Q: Which surface of the target does this nanobody cover?

A: It lies across the beta sheet and neighbouring loops of an RRM domain-containing protein from Phytophthora. All structures and mutation effects here are computed predictions, not measurements.

Q: Here is the target: MLSTHVSVIGLHWKTDETRLREVFANYGTLEEADLVTPEYSSMHLWASLVYSTFDEALEATSEMNGQELDGRLLRVSIVDPPMEDDPAAN

And the starting nanobody: DVQLVESGGGLVQPGGSLRLSCAYSGSTSGIDFMDWYRQAPGKERELVAGILLRSTNYADSTNYADSVKGRFTISRDSAKNTVYLQMNSLKPEDTAVYYCNALEVLFKTGRHYWGQGTQVTVSS

Predicted structure:
Amino acid sequence: MLSTHVSVIGLHWKTDETRLREVFANYGTLEEADLVTPEYSSMHLWASLVYSTFDEALEATSEMNGQELDGRLLRVSIVDPPMEDDPAAN
Amino acid sequence: DVQLVESGGGLVQPGGSLRLSCAYSGSTSGIDFMDWYRQAPGKERELVAGILLRSTNYADSTNYADSVKGRFTISRDSAKNTVYLQMNSLKPEDTAVYYCNALEVLFKTGRHYWGQGTQVTVSS
Repeated sequence: MLSTHVSVIGLHWKTDETRLREVFANYGTLEEADLVTPEYSSMHLWASLVYSTFDEALEATSEMNGQELDGRLLRVSIVDPPMEDDPAAN
Repeated sequence: DVQLVESGGGLVQPGGSLRLSCAYSGSTSGIDFMDWYRQAPGKERELVAGILLRSTNYADSTNYADSVKGRFTISRDSAKNTVYLQMNSLKPEDTAVYYCNALEVLFKTGRHYWGQGTQVTVSS
């Protein structure tokens, strides 16, 4: 199965959702775009994106992985969709 | 499951230096960040320094609290599965329990793994 889910890691803490959508909508239709902040600090900001198609997710990853946004180099990758998972069970 | 063990804390005079170590083991392939946090008595736990693992651009992948920039340096030895915090020009306000943290990005959420902490005391 080809994933449409993309993680964007390494964002500058001032990068907001509007900025994120401006940049990543260039590669396709975003079904979802969420900023995620760690419980204890806003210094590690990342984004969870869902594109309409695999080709769009692949394009975004190919174009943006290793590129700067707001002075920070990004790590952009296709990821598997979250699956029901219980780490404590195994 | 990820295990983190800190070491290197202790008592040091103002202006001195310490190097903290955090050895990580277990199911570490999914870990995206390794960070140092600290918590002083009566204060909130705060991120001191962080490093994005598997980045080829270490200078751009590190982050520091303003209060430690220029004095503290985070680094990693991937062969030893160890992250370091070099603390120079230490001040009494750096006194805290320092925690190693590993952060796994889980698409729309994150999972933290914590070490037990190591005490750093800066006092004459």

Numbering each chain sequentially, without an antibody scheme, what touches what?

A: In the binder's CDR3, Phe107 rests among target His5, Ser48, Leu49, Val50, Val79 and Pro82, while Lys108 forms salt bridges with target Glu32 and Asp34. Binder Phe33, Leu52 and Val105 gather around target Ile9, and binder framework residues Tyr37 and Trp114 meet target Tyr40.

Q: With that design as the reference, does the variant with binder Asp32 to Gln and Lys108 to Val bind less well?

A: Yes, it is predicted to bind far less well. The mutations remove the salt bridges from CDR1's Asp32 to target Arg75 and from Lys108 to the target's acidic pair. No reliable pose emerges. Lost charge pairing is a plausible cause, but neither mutation can be singled out.

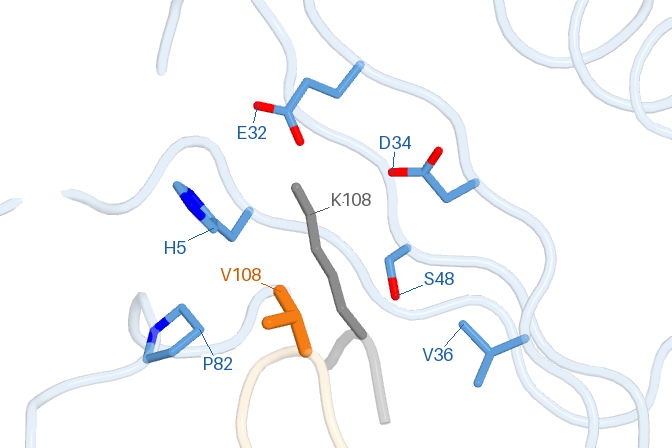
Lys108 to Val, overlaid on the reference pose, with the old side chain gray, the new one orange, and target residues including Glu32 and Asp34 blue. These views use one predicted model apiece and draw its polar contacts as dashes; the text follows the consensus of the predictions, so the two can differ.

Q: Can you tell me whether binding gets worse or better with binder Leu103 to Phe?

A: Worse, the prediction suggests. This CDR3 leucine leans on target Pro38. A rigid aromatic ring may not fit there, though the variant's placement is too uncertain to tell.

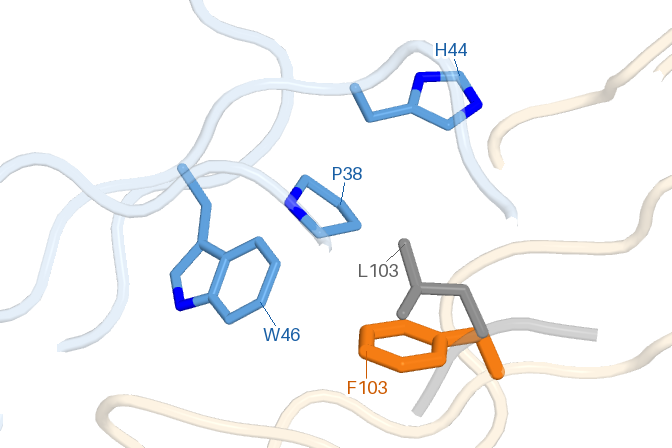
Leu103 to Phe, near target Pro38, His44 and Trp46.

Q: Say what binder Gly50 to Ser and Phe107 to Leu do to the interaction.

A: They are predicted to loosen it greatly, leaving no dependable pose. Gly50, in CDR2, only grazes target His44, whereas Phe107 has a broad footprint. Leucine may underfill that site, or serine may crowd its surroundings.

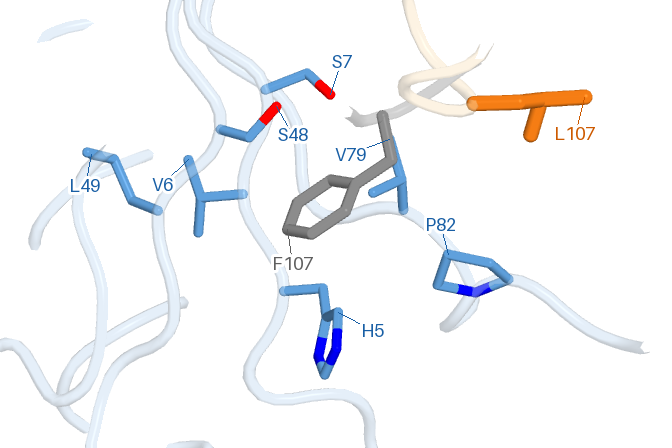
Phe107 to Leu, overlaid on the reference pose, among target His5, Ser48, Val79 and Pro82.

Q: Is the variant with only binder Lys108 to Tyr worse at binding than the reference?

A: Yes, it is predicted to be worse, and its pose is uncertain. Tyrosine can form hydrogen bonds but has no positive charge to offer target Glu32 and Asp34, which probably accounts for the loss.

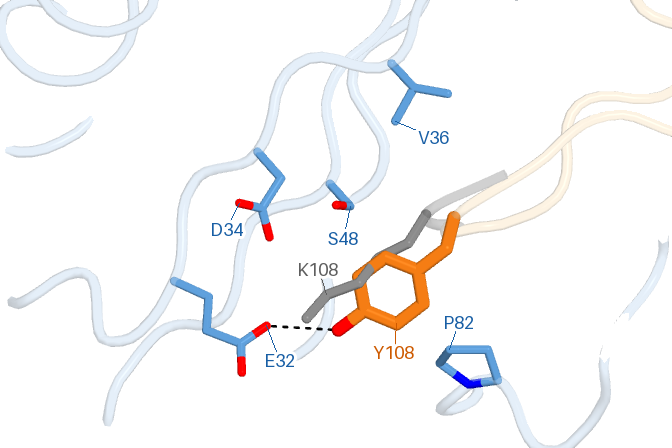
Lys108 to Tyr, beside target Glu32, Asp34 and Val36.

Q: Does the variant with binder Leu52 to Trp and Gly110 to Leu bind less well?

A: Yes, far less well in the prediction. CDR2's Leu52 touches target Ile9, and CDR3's Gly110 just brushes target Trp46. Both mutations add bulk, and losing glycine also restricts the backbone. Either could hurt, and there is no trustworthy pose to show which.

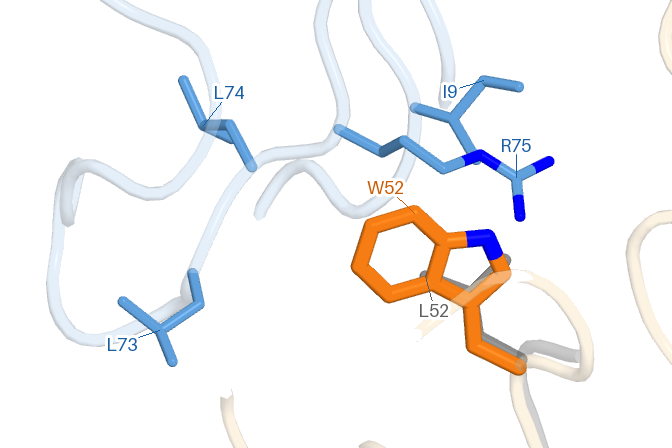
Leu52 to Trp, overlaid on the reference pose, near target Ile9, Leu73 and Arg75.

Q: Does binding get worse or better with binder Phe107 to Trp and Thr109 to Ile?

A: Better, by the prediction, so this becomes the reference. Tryptophan keeps the phenylalanine's contacts, reaches target Val6, and adds a backbone hydrogen bond with target Ser48 to the one with Trp46. Binder Lys108 also settles against target Asp34, while Ile109 only skims the target. The larger ring plausibly fills its site better, although this pair cannot establish that.

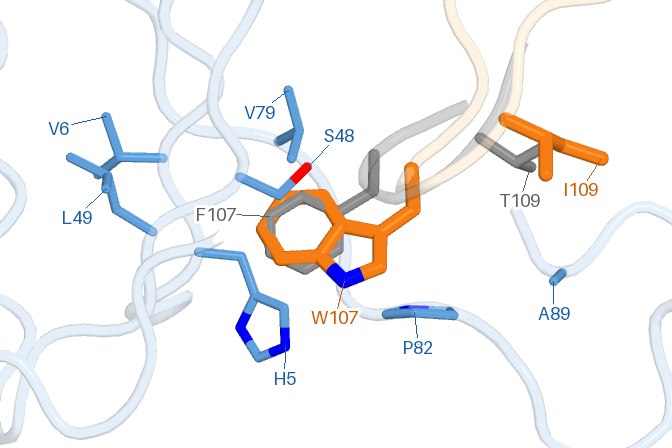
Phe107 to Trp and Thr109 to Ile, with target His5, Val6, Ser48 and Val79.

Q: Say what binder Ile109 to Ser does to the interaction.

A: Nothing notable; the predicted interaction holds, and the reference keeps Ile109. Serine still brushes target Val36 and Trp46, though not Ala88. Binder Trp107 loses its hydrogen bond with target Trp46, and binder Arg54 nears the like-charged target Arg75, without evident cost. This hints that tryptophan supplies the preceding gain.

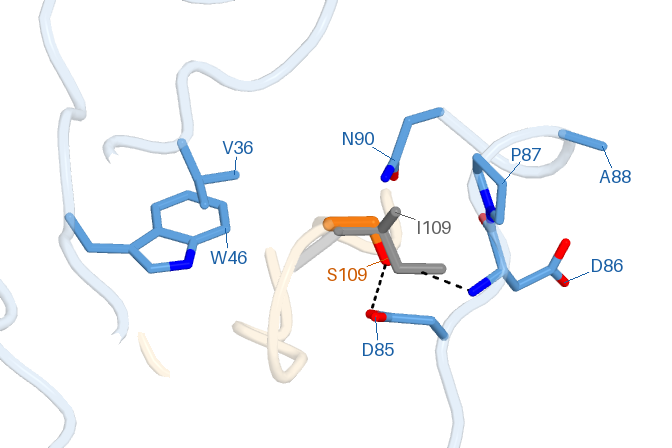
Ile109 to Ser, near target Val36, Trp46 and Ala88.

Q: Is the variant with binder Thr28 to Ile worse at binding?

A: No, it is predicted to be better and becomes the reference. Neither side chain at this CDR1 position touches the target consistently. Elsewhere, binder Tyr37 gains contact with target Ser41, and binder Trp107 with target Ala89. Any effect seems indirect, and the contacts don't explain it.

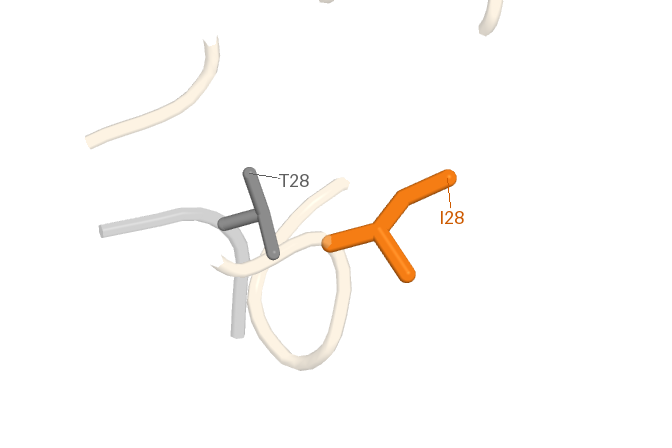
Thr28 to Ile, with no target residue close enough to draw.

Q: Does the variant with binder Leu52 to Gln bind less well than this reference?

A: Yes, it is expected to bind less well. Leucine lies against target Ile9 and Arg75, while glutamine keeps only Ile9. Contacts from binder Leu47 to target His44 and binder Trp107 to target Ala89 also go. A polar amide seems a poorer partner for the hydrocarbon surface here.

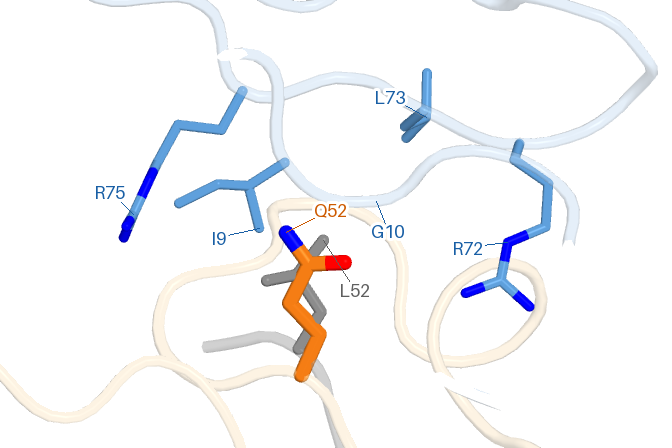
Leu52 to Gln, beside target Ile9, Arg72 and Arg75.

Q: Is binding worse or better with binder Trp107 to Ser?

A: Far worse, according to the prediction. Tryptophan spans the target from His5 and Val6 to Ala88 and Ala89. Small, polar serine presumably leaves most of that surface uncovered, and the binder cannot be placed reliably.

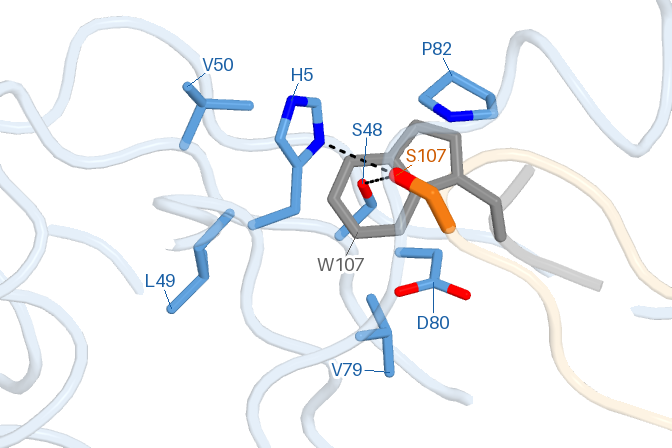
Trp107 to Ser, among target His5, Val50, Val79 and Pro82.

Q: Say what binder Leu52 to Glu and Trp107 to Phe do together.

A: They loosen the modelled interaction. Glu52 forms a salt bridge with target Arg72 but gives up target Ile9 and Arg75, while binder Arg54 gains a hydrogen bond to target Leu73. Phe107 loses target Val6, Ala88 and Ala89 and the Ser48 hydrogen bond. The new polar contacts apparently fail to repay the losses.

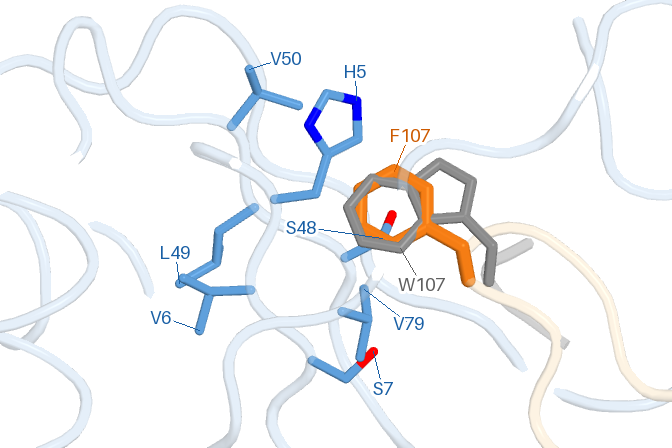
Trp107 to Phe in the double variant, with target His5, Val6 and Ser48.

Q: Is binder Trp107 to Phe alone worse for binding?

A: Yes, it is computed to be worse. The smaller ring sheds the same contacts, and binder Lys108 loses its backbone hydrogen bond with target Ala88 and its contact with Asn90. This isolates the value of tryptophan, which may help hold the target's C-terminal end against CDR3.

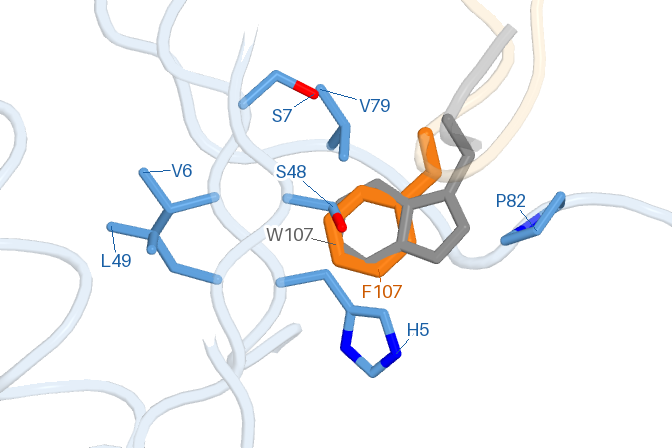
Trp107 to Phe alone, with target Val6, Ser48, Val79 and Pro82.

Q: Does the variant with binder Leu106 to Ala bind less well?

A: Yes, predicted binding is weaker. Either side chain at this CDR3 position barely reaches target Ala88. However, binder Leu52 leaves target Ile9, and binder His112 loses its hydrogen bond to the backbone of target Glu39. Leucine may support the loop's shape, but its own contacts offer no explanation.

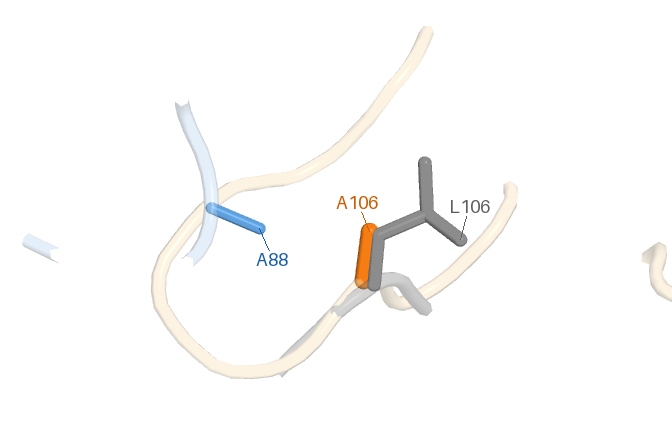
Leu106 to Ala, beside target Ala88.

Q: Can you tell me whether binding gets worse or better with binder Asp35 to Leu?

A: Better, the prediction indicates, making this the reference. The CDR1 aspartate touches and hydrogen-bonds to target His44, whereas leucine meets target Leu45, and binder Phe33 switches likewise. Binder Tyr37 trades target Ser41 for a hydrogen bond to the Glu39 backbone, and binder Arg45 reaches target Tyr40. A nonpolar cluster probably suits this spot better than a charge that must shed water.

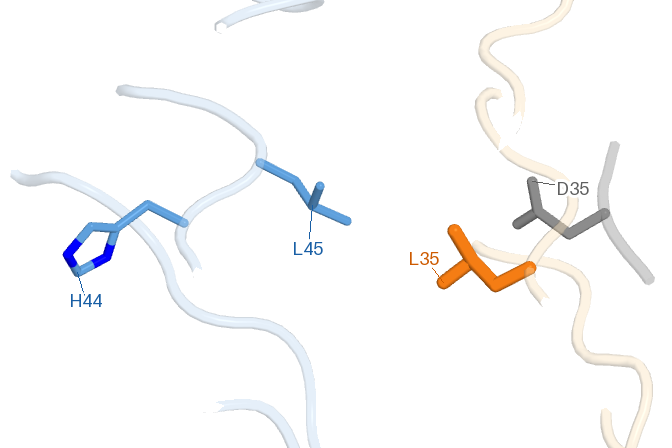
Asp35 to Leu, beside target His44 and Leu45.

Q: Say what binder Trp107 to Phe does with Leu35 in place.

A: It again loosens the predicted interaction. The ring loses target Val6, Pro82, Ala88 and Ala89 and the Ser48 hydrogen bond, and binder Lys108 lets go of target Ala88 and Ala89. A new contact between binder Leu103 and target Trp46 does not appear to compensate.

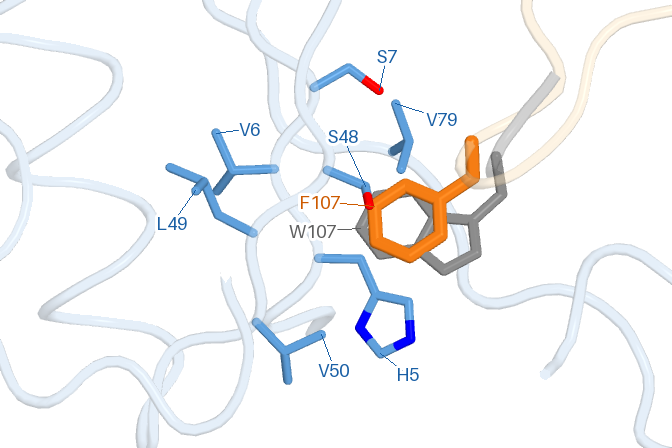
Trp107 to Phe, with target His5, Val6, Ser48 and Val50.

Q: Is the variant with binder Val105 to Ile and Ile109 to Thr worse at binding?

A: Yes, worse as modelled. Ile105 keeps valine's partners, target Ile9 and Trp46. Ile109 rests on target Pro87 and Ala88 in this reference, but threonine only grazes target Trp46 and Asn90, and binder Trp107 and Lys108 both lose target Ala89. Serine's tolerance at 109 in an earlier reference urges caution, since crowding at 105 could also be responsible.

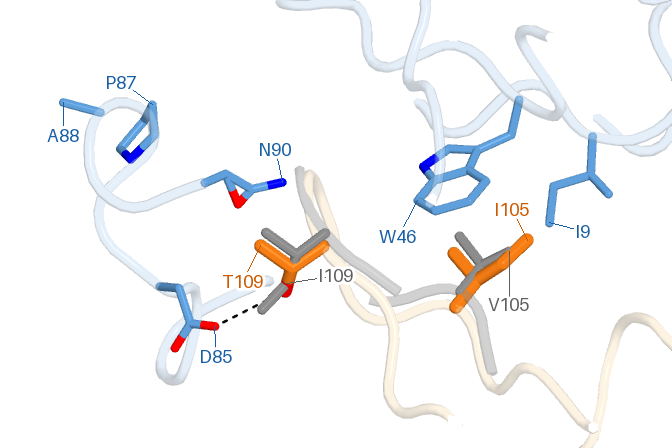
Val105 to Ile and Ile109 to Thr, with target Ile9, Trp46, Pro87 and Ala88.

Q: Does the variant with binder Leu35 to Met and Trp107 to Tyr bind less well?

A: Yes, it is predicted to. Methionine still touches target Leu45. Tyrosine hydrogen-bonds to target His5 and reaches Pro81, but loses Val6, Ser48, Val50, Ala88 and Ala89. Hydrogen bonds from binder Tyr37 to target Glu39 and binder Lys108 to target Ala88 also vanish. That fits a preference for tryptophan, though methionine may contribute.

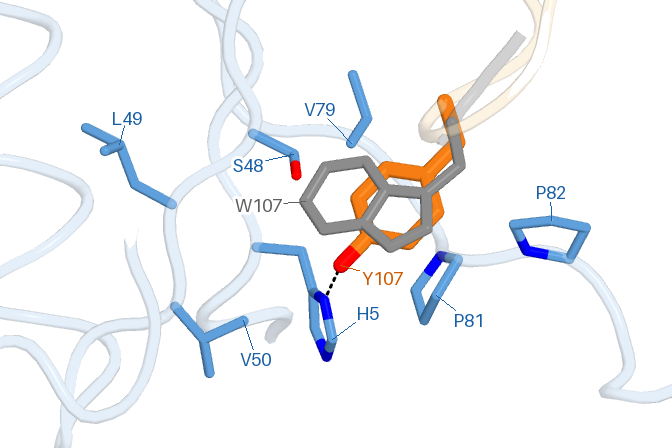
Trp107 to Tyr, among target His5, Val79, Pro81 and Pro82.

Q: Which design comes out best overall?

A: The one carrying Thr28 to Ile, Asp35 to Leu, Phe107 to Trp and Thr109 to Ile. It has a confidently modelled interface and is predicted to bind far better than the starting design.

Its sequence is: DVQLVESGGGLVQPGGSLRLSCAYSGSISGIDFMLWYRQAPGKERELVAGILLRSTNYADSTNYADSVKGRFTISRDSAKNTVYLQMNSLKPEDTAVYYCNALEVLWKIGRHYWGQGTQVTVSS

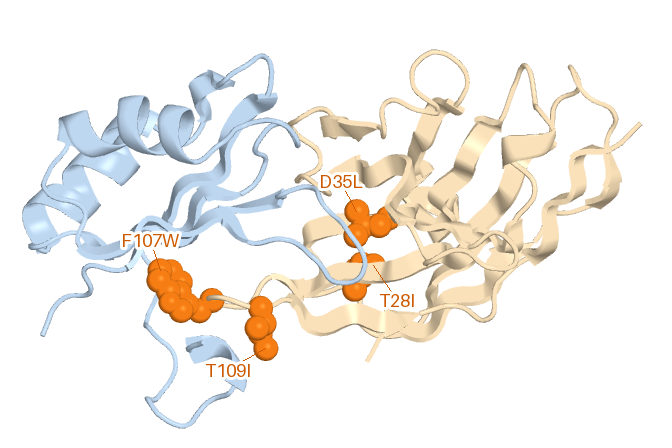
The whole final complex, with the target pale blue, the binder pale orange and the mutated side chains as orange spheres.

Q: What does this target want from a binder?

A: The predictions favor tryptophan at binder position 107, reaching from the target's sheet to its C-terminal end, and positively charged Lys108 facing target Glu32 and Asp34. They favor leucine at binder positions 35 and 52, which join Phe33 and Val105 in a nonpolar patch over target Ile9, Leu45 and Trp46. Binder Ile28, Leu103 and Leu106 are preferred for less clear reasons. Binder Asp32 keeps its salt bridge with target Arg75, though its separate worth is untested, and the case for Ile109 remains open.

They disfavor smaller side chains at binder position 107, even aromatic ones, along with losing the charge at 108, polar residues at 52 and a bulky ring at 103. On this surface, they give little reason to trade nonpolar packing for a new hydrogen bond or salt bridge.